Interviewer: The target is Gene product 88 domain-containing protein: MTATTILLSEMIADFVKDCDKRKAPKLFRIHWDGDFFSPTYVAAWARVIRDNPDVQFWAYTRVQTAAVYLHSQKLSNLALYFSADPDNVDVARFLEGKGIRIAYVDTTFAQGKALFPKAVRCPENNKAIDLISDKGSACARCGLCVNGRNNVLFSTTKK

The starting minibinder is: MRIILHFISFYDEKDNLLGGIAYPQKERRPDEEVIREIMEMARREYSEFRNAVSGRIRTAELNV

Structure prediction before any mutation:
């Protein structure tokens, strides 16, 4: 077990302990900014995700090899998305063909819908904790992004 | 390569834990600056963090 895996495991264990203490949902987003920058790092996350089945993880990646690797690990508690935009849509289509979910961003939702007709629109602006009042489903609360069952659309203009 | 990895947990006004985010960086930054920046973005972009008012951070250095 690598030092990286040990550190990630310890940090996730601390998160789980806090969730248990507060009786909170075990939801963990892998990365806001940054990505799976090395094979050692992505392998460490795969191990930690597998070892923590009570935690639901979700992640976006622009790294094709990381997406393929994580998808191949069959992690039922990971919602994995390849992050796509007009510049990499061909790569996204290829990965979609492998069963990898796509999180597509364009200037409008209509443009994304034209390319991914079955994709579900994620709310571009977030409301209070009760987010069902938005035009789309709240990602983590409704399970849309967290369950990994649908391609998801985002809009930079919120239109 | 050396990476600074932050784990940030977010809490609402009633101290309910909303969830956590991992945030890797190449350079160490002051914890309060990271929490503020990531919380502002998370409130804006993720529905699950919309009501976040405070954060707790843990930091590790990774050599990967």
């Amino acid at each position: 077990m690598t030092a990286t895996t040990i550190l990630l495991s310890e940090m996730i264990a601390d998160f789980v302990k806090d969730c248990d203490k507060r009786k909170a949902p075990k939801l963990f987003r892998i990365h806001w900014d940054g990505d799976f920058f090395s094979p050692t790092y992505v392998a460490a996350w795969a191990r930690v995700i597998r070892d923590n089945p009570d935690v639901q993880f979700w992640a976006y990646t622009r790294v094709q090899t990381a997406a393929v690797y994580l998808h191949s690990q069959k992690l039922s508690n990971l919602a994995l998305y390849f992050s796509a935009d007009p510049d990499n849509v061909d790569v996204a289509r290829f990965l979609e063909g492998k069963g990898i979910r796509i999180a597509y961003v364009d200037t409008t939702f209509a443009q994304g819908k034209a390319l991914f007709p079955k994709a579900v629109r994620c709310p571009e602006n977030n409301k209070a904790i009760d987010l069902i009042s938005d035009k789309g489903s709240a990602c983590a609360r409704c399970g849309l992004c967290v369950n990994g069952r649908n391609n998801v659309l985002f809009s930079t203009t919120k239109k | 390569m050396r990476i600074i990895l932050h784990f940030i947990s977010f809490y609402d006004e009633k101290d309910n834990l909303l969830g956590g985010i991992a945030y890797p960086q190449k350079e160490r930054r002051p914890d309060e600056e990271v929490i503020r920046e990531i919380m502002e973005m998370a409130r804006r972009e993720y529905s699950e963090f919309r009501n976040a008012v405070s954060g707790r951070i843990r930091t590790a250095e990774l050599n990967v």

Designer: All structures and binding effects here come from computation, not measurement.

Interviewer: What does the binder mutant p.Gly20Phe/p.Glu48Tyr/p.Arg50Met do?

Designer: It underperforms in silico, so the starting design remains the parent. The mutant cannot be placed reliably on the target. In the parent, Gly20 forms backbone hydrogen bonds with target Leu27 and Arg29, Glu48 rests against target Trp58, and Arg50 has no lasting contact. A ring at position 20 might obstruct the strand pairing, but no change is isolated.

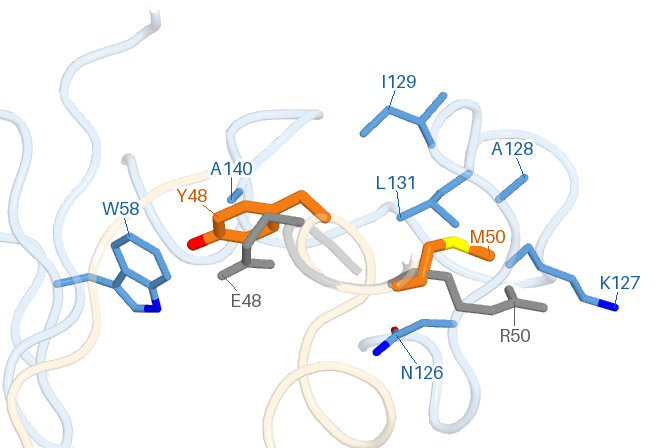
p.Glu48Tyr/p.Arg50Met overlaid on the parent's pose, with old side chains gray, new ones orange, and target residues including Trp58, Leu131 and Ala140 blue. Here and below, any dashes link polar atoms that lie close in one sampled model; the text goes by what most predictions agree on, which may be fewer bonds.

Interviewer: And p.His6Ser/p.Phe7Ile/p.Ser9Arg?

Designer: The modelled interface improves, and this becomes the parent. Binder Ser9 only grazes target Phe15, whereas Arg9 lies against it, forms a salt bridge with target Asp18 and hydrogen-bonds to the Asp14 backbone. A long, positive side chain plausibly suits this aromatic and acidic patch. Binder Ile7 keeps target Met11, Ile12 and Phe28 but gives up Leu8 and Trp45, while binder Ser6 hardly participates.

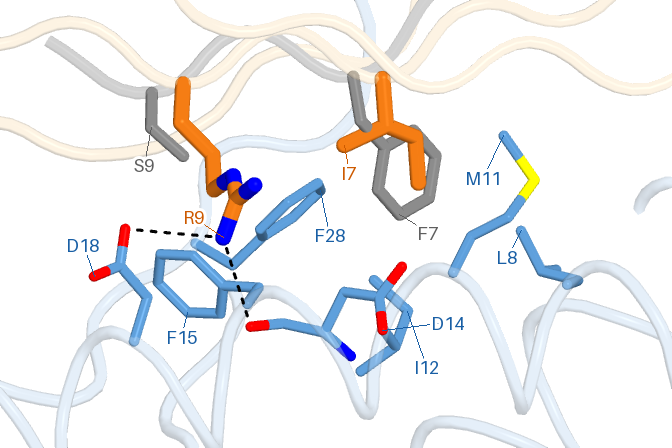
p.Phe7Ile/p.Ser9Arg with target Met11, Ile12, Asp14, Phe15, Asp18 and Phe28.

Interviewer: How does p.Met1Glu/p.Ile38Phe/p.Glu48Asp fare?

Designer: The predicted effect is negative. Binder position 1 loses target Phe37, position 38 shifts from target Trp32 to Asp33, and the shorter Asp48 leaves target Trp58 and Cys139 to hydrogen-bond with Ser137. Each change gives up an aromatic partner, which may outweigh gains elsewhere.

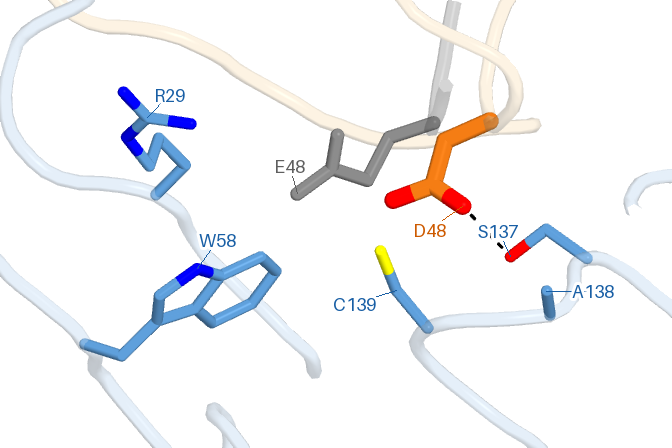
p.Glu48Asp with target Trp58, Ser137 and Cys139.

Interviewer: What about p.Ile7Phe/p.Tyr11Phe?

Designer: The predicted effect is neutral, and the parent stays. Binder Phe7 regains target Leu8 and Trp45, but removing the hydroxyl at position 11 costs the hydrogen bond to target Asp18, and binder Arg9 loses some contact too. These effects may cancel.

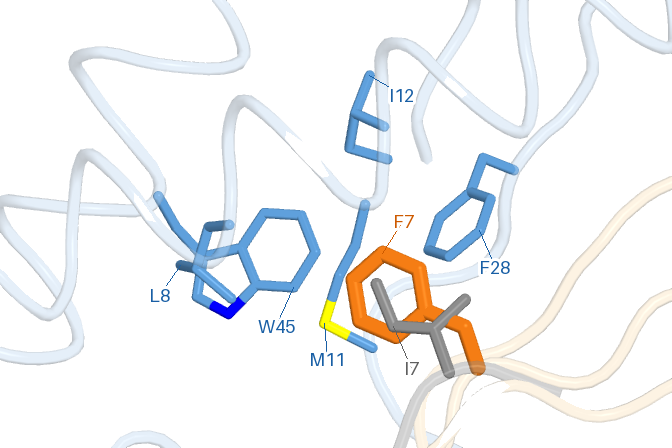
p.Ile7Phe with target Leu8, Met11, Ile12, Phe28 and Trp45.

Interviewer: What happens with p.Pro24Phe/p.Asn51Phe/p.Asn63Gln?

Designer: This mutant underperforms in silico. Binder Phe24 keeps target Phe37 and adds His31, Gly34, Tyr41 and a backbone bond to Asp33. Binder position 51 loses target Ile132, while position 63 keeps its backbone bond to target Thr4. The contacts do not readily explain the decline.

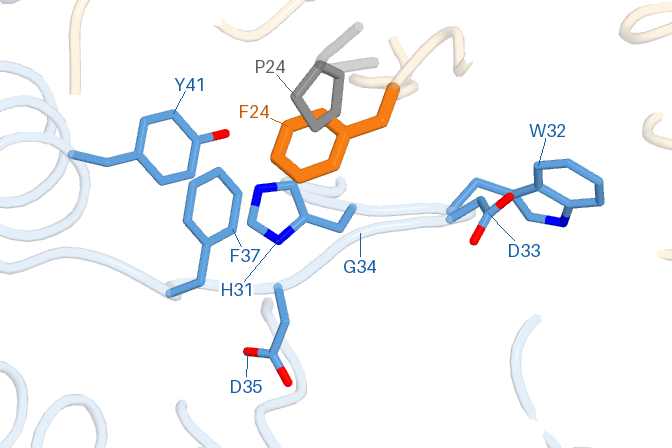
p.Pro24Phe with target His31, Asp33, Gly34, Phe37 and Tyr41.

Interviewer: And p.Asp15Glu/p.Gly20Met?

Designer: The modelled interface deteriorates sharply, with no dependable placement of the binder. The parent's Asp15 holds target Arg22 through a salt bridge and a backbone hydrogen bond, and its Gly20 sits close to target Phe15 and Phe28. Methionine may not fit there, although the longer acid could also disturb the loop.

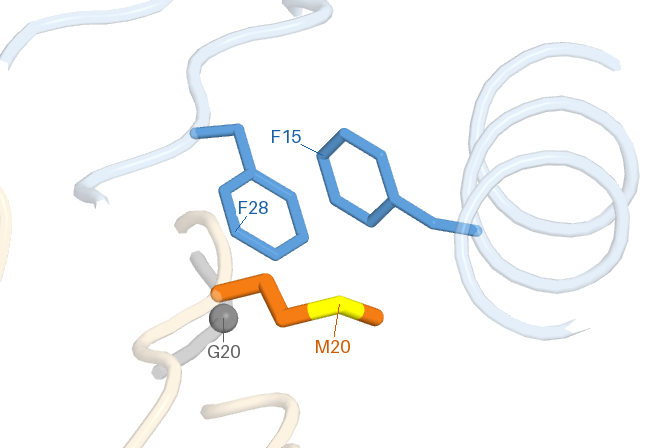
p.Gly20Met with target Phe15 and Phe28.

Interviewer: How about p.Arg9Tyr/p.Tyr11His/p.Glu45Gln?

Designer: The predicted effect is strongly negative. Binder Tyr9 still meets target Phe15, and binder His11 meets target Arg22, but the salt bridge and hydrogen bond from these positions to target Asp18 vanish. A new bridge from binder Arg56 apparently cannot compensate. Position 45 also loosens against target Trp32, so Asp18 may not be the whole explanation.

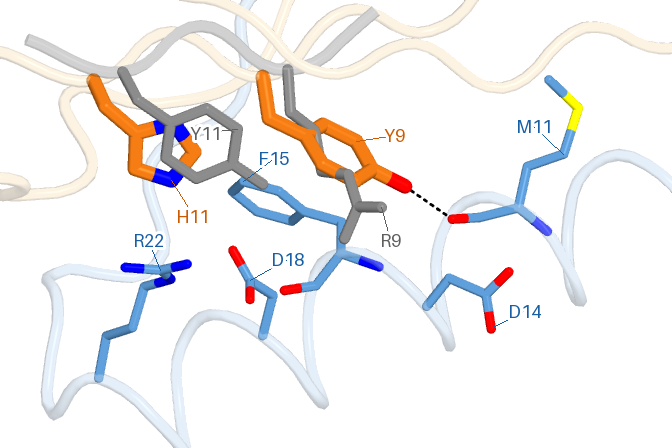
p.Arg9Tyr/p.Tyr11His with target Asp14, Phe15, Asp18 and Arg22.

Interviewer: What comes of p.Leu17Ile/p.Val64Thr?

Designer: It roughly matches the parent in silico and is not kept. Binder Ile17 retains target Phe15, Asp18 and Cys19, exchanging Ala24 for Arg22, so a similarly sized hydrophobic residue seems acceptable. The binder's more polar Thr64 keeps target Tyr41 but loses Phe37.

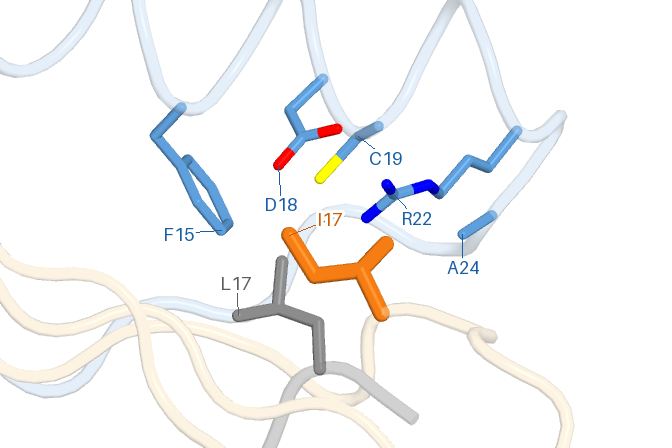
p.Leu17Ile with target Phe15, Asp18, Cys19, Arg22 and Ala24.

Interviewer: And p.Gly20Val/p.Glu48His?

Designer: It underperforms badly in silico, and its binding position is uncertain. The parent's Glu48 touches target Trp58 and Cys139, so replacing it could matter. Still, phenylalanine, methionine and now valine at binder position 20 all accompany an unreliable complex. That suggests there is little room for a side chain, though each comes with other changes.

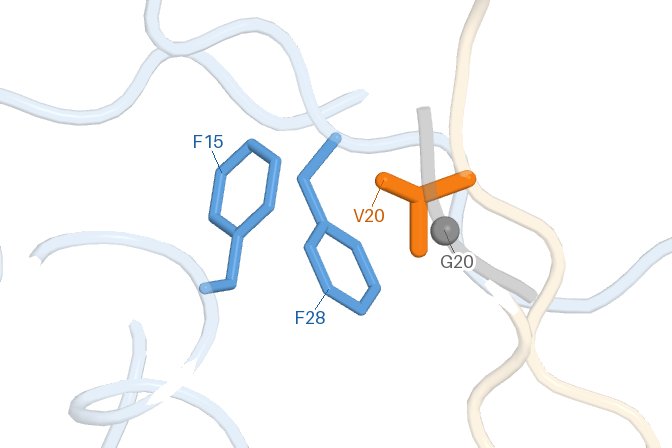
p.Gly20Val with target Phe15 and Phe28.

Interviewer: What does p.Tyr23Met/p.Glu48Ser do?

Designer: Its predicted effect is large and negative, and no trustworthy complex emerges. In the parent, Tyr23 leans on target Trp32, and Glu48 on target Trp58 and Cys139. Serine may be too short to reach that patch, but the two changes cannot be separated.

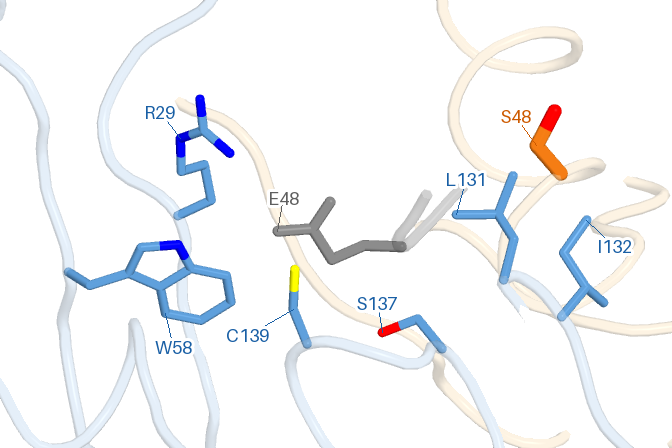
p.Glu48Ser overlaid on the parent's pose, with target Trp58, Ser137 and Cys139.

Interviewer: How does p.Gly19Tyr/p.Met41Tyr compare?

Designer: The modelled interface holds level, so the parent stays. Binder Tyr19 reaches target Leu27 and Trp58, where glycine offers little, and binder position 41 keeps target Trp32. Losses at target Asp14, Asp18 and Arg29 may offset the gains. Unlike position 20, position 19 appears to have space for a ring.

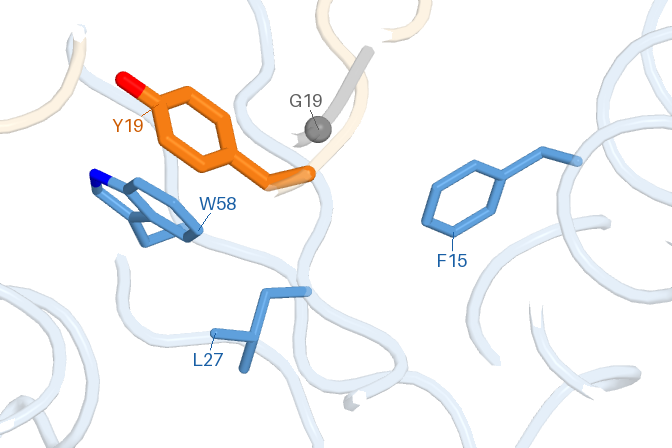
p.Gly19Tyr with target Phe15, Leu27 and Trp58.

Interviewer: And p.Leu5Asn/p.Leu17Phe/p.Tyr23Trp?

Designer: The modelled interface deteriorates severely, leaving the binder's placement unresolved. The parent's Leu5 skims target Leu8, Met11 and Tyr41, its Leu17 nestles among target Phe15, Asp18, Cys19 and Ala24, and its Tyr23 meets target Trp32. A polar amide beside a greasy surface, or crowding by either larger residue, could be responsible.

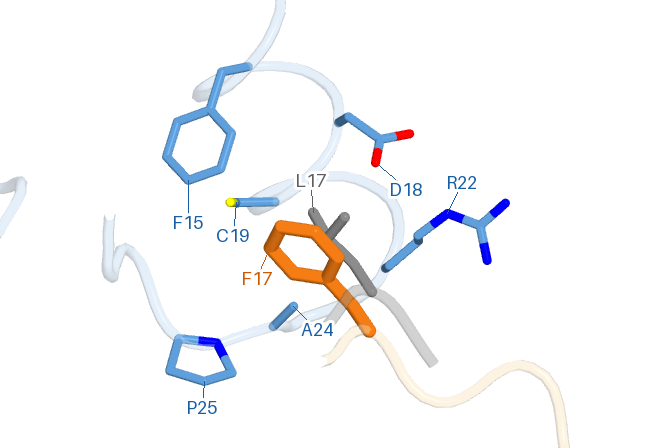
p.Leu17Phe with target Phe15, Asp18, Cys19 and Ala24.

Interviewer: What about p.Tyr23His/p.Leu62Met?

Designer: It outperforms the parent in silico and replaces it. Binder Met62 keeps target Leu7 and trades Thr4 for Leu8, perhaps a better match for a flexible hydrophobic chain. Binder His23 leaves target Trp32 and only brushes Asp33, while binder Gly20 regains its backbone bond to target Leu27. Either change could supply the benefit.

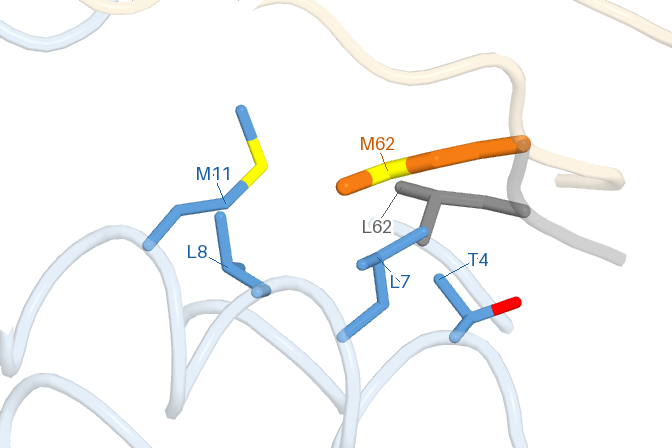
p.Leu62Met with target Thr4, Leu7, Leu8 and Met11.

Interviewer: How does p.Leu5His/p.Arg28Pro/p.Met62Leu fare?

Designer: The predicted effect is negative. Binder His5 gains a hydrogen bond to target Tyr41, but binder Ile3 loses contact with that ring, and position 62 retreats from target Leu8 to Thr4. Position 28 has no persistent contact either way. The new bond may not repay the lost hydrophobic packing.

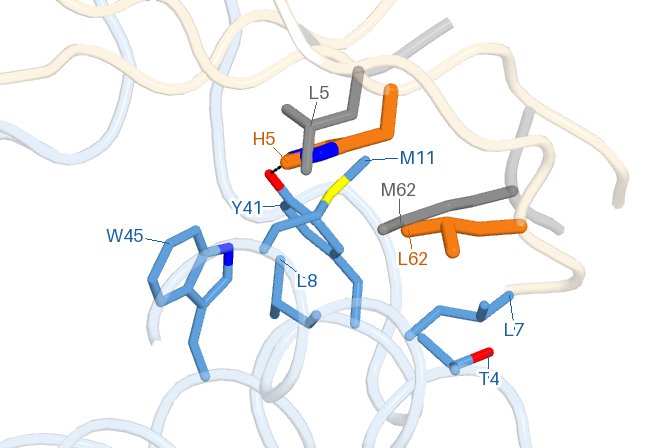
p.Leu5His/p.Met62Leu with target Thr4, Leu7, Leu8 and Tyr41.

Interviewer: And just p.Leu5His/p.Met62Leu?

Designer: This also underperforms in silico, so the decline does not require the proline. Both new residues now touch target Leu8, which argues against blaming that contact alone. Binder His5 again bonds to target Tyr41 while binder Ile3 loses it. Histidine may be too polar here, or methionine may simply fit position 62 better.

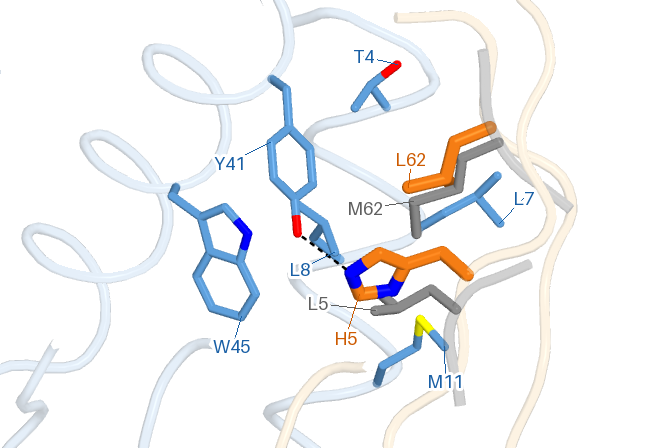
p.Leu5His/p.Met62Leu with target Leu7, Leu8, Met11 and Tyr41.

Interviewer: What happens with p.Leu17Thr/p.Arg56Glu?

Designer: The modelled interface deteriorates markedly. Binder Leu17 covers target Asp18, Cys19, Arg22 and Ala24, whereas threonine keeps only Ala24. The change at position 56 removes a positive charge near target Arg22 but creates no stable contact. Lost packing at 17 seems the likelier cause, though it is not isolated.

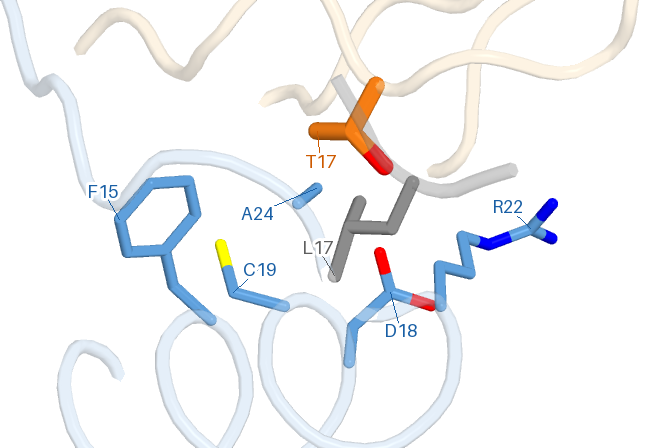
p.Leu17Thr with target Asp18, Cys19, Arg22 and Ala24.

Interviewer: And p.Ile21Ser/p.Val64Ala?

Designer: The predicted effect is positive, making this the parent. Where binder Ile21 rests on target Arg29, serine hydrogen-bonds to that residue's backbone and touches Trp32. Nearby, binder Ala22 switches a backbone bond from target His31 to Ile30, and binder His23 bonds to the target's Asp33 backbone. Position 64 keeps target Phe37 and Tyr41 despite shrinking. A small polar residue may help the strands settle together, but alanine could contribute too.

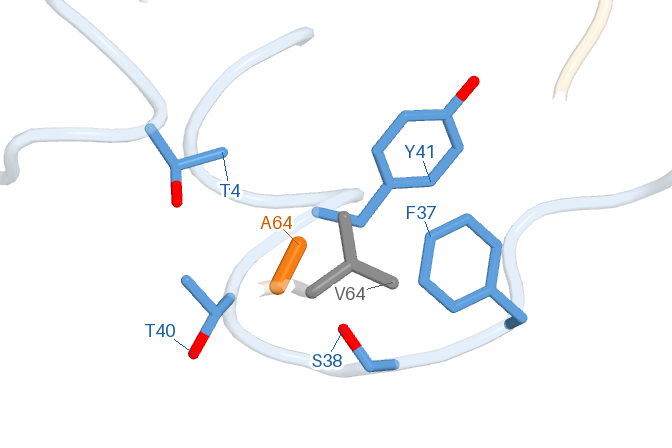
p.Val64Ala with target Thr4, Phe37, Ser38 and Tyr41.

Interviewer: What does p.Ala42Pro/p.Glu48Met/p.Arg58Ile do?

Designer: It outperforms the parent in silico and is carried forward. Binder Glu48 only grazes target Ala140 and Val146, whereas methionine settles against Leu27, Trp58, Cys139 and Ala140. This largely nonpolar patch plausibly prefers an uncharged chain. Binder Ile58 gives up salt bridges to target Glu10 and Asp14 but lies against Met11 and Asp14, and position 42 loses target Trp32. The credit belongs to the combination.

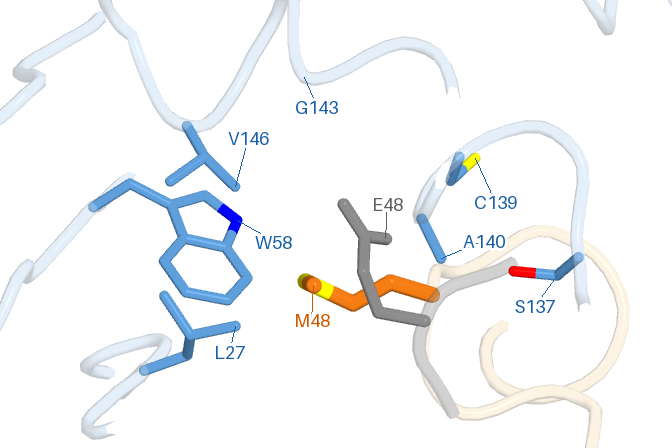
p.Glu48Met with target Leu27, Trp58, Cys139 and Ala140.

Interviewer: Which design is best overall?

Designer: That last mutant, which far outperforms the start in silico. It carries p.His6Ser/p.Phe7Ile/p.Ser9Arg, p.Tyr23His/p.Leu62Met, p.Ile21Ser/p.Val64Ala and p.Ala42Pro/p.Glu48Met/p.Arg58Ile.

Its sequence is: MRIILSIIRFYDEKDNLLGGSAHPQKERRPDEEVIREIMEMPRREYSMFRNAVSGRIITAEMNA

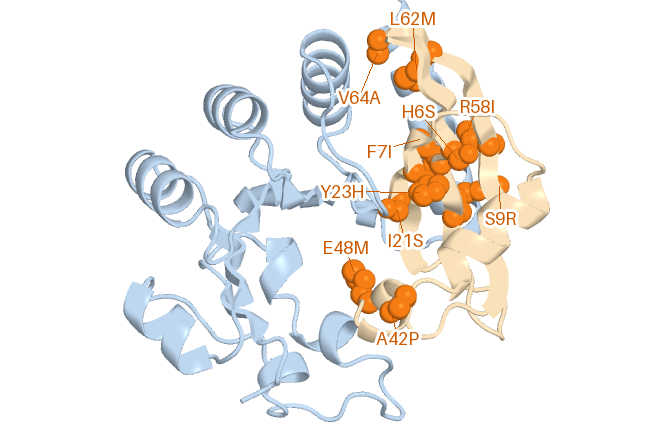
The final complex, with the target pale blue, the binder pale orange, and side chains that differ from the start as orange spheres.

Interviewer: What does this target want from a binder?

Designer: The predictions favor a binder strand paired with the target backbone from Leu27 to Trp32, using small residues: glycine at 20, serine at 21 and alanine at 22. Around target Asp18 and Arg22, they favor the binder's Arg9, Tyr11 and Asp15 as charged or hydrogen-bonding partners, with leucine or isoleucine at 17.

Hydrophobic packing carries much of the rest. The models favor isoleucine or phenylalanine at binder position 7 against target Met11, Ile12 and Phe28, methionine at 48 by target Trp58, and methionine at 62 by target Leu7. The binder's two ends cover target Phe37, and its Ile38 and Met41 help cover target Trp32.

They disfavor larger residues at binder position 20, threonine or phenylalanine at 17, polar residues at 5, short polar ones at 48, and losing the bonds from both 9 and 11 to target Asp18. Every mutant combines changes, so each preference for a single position remains an inference.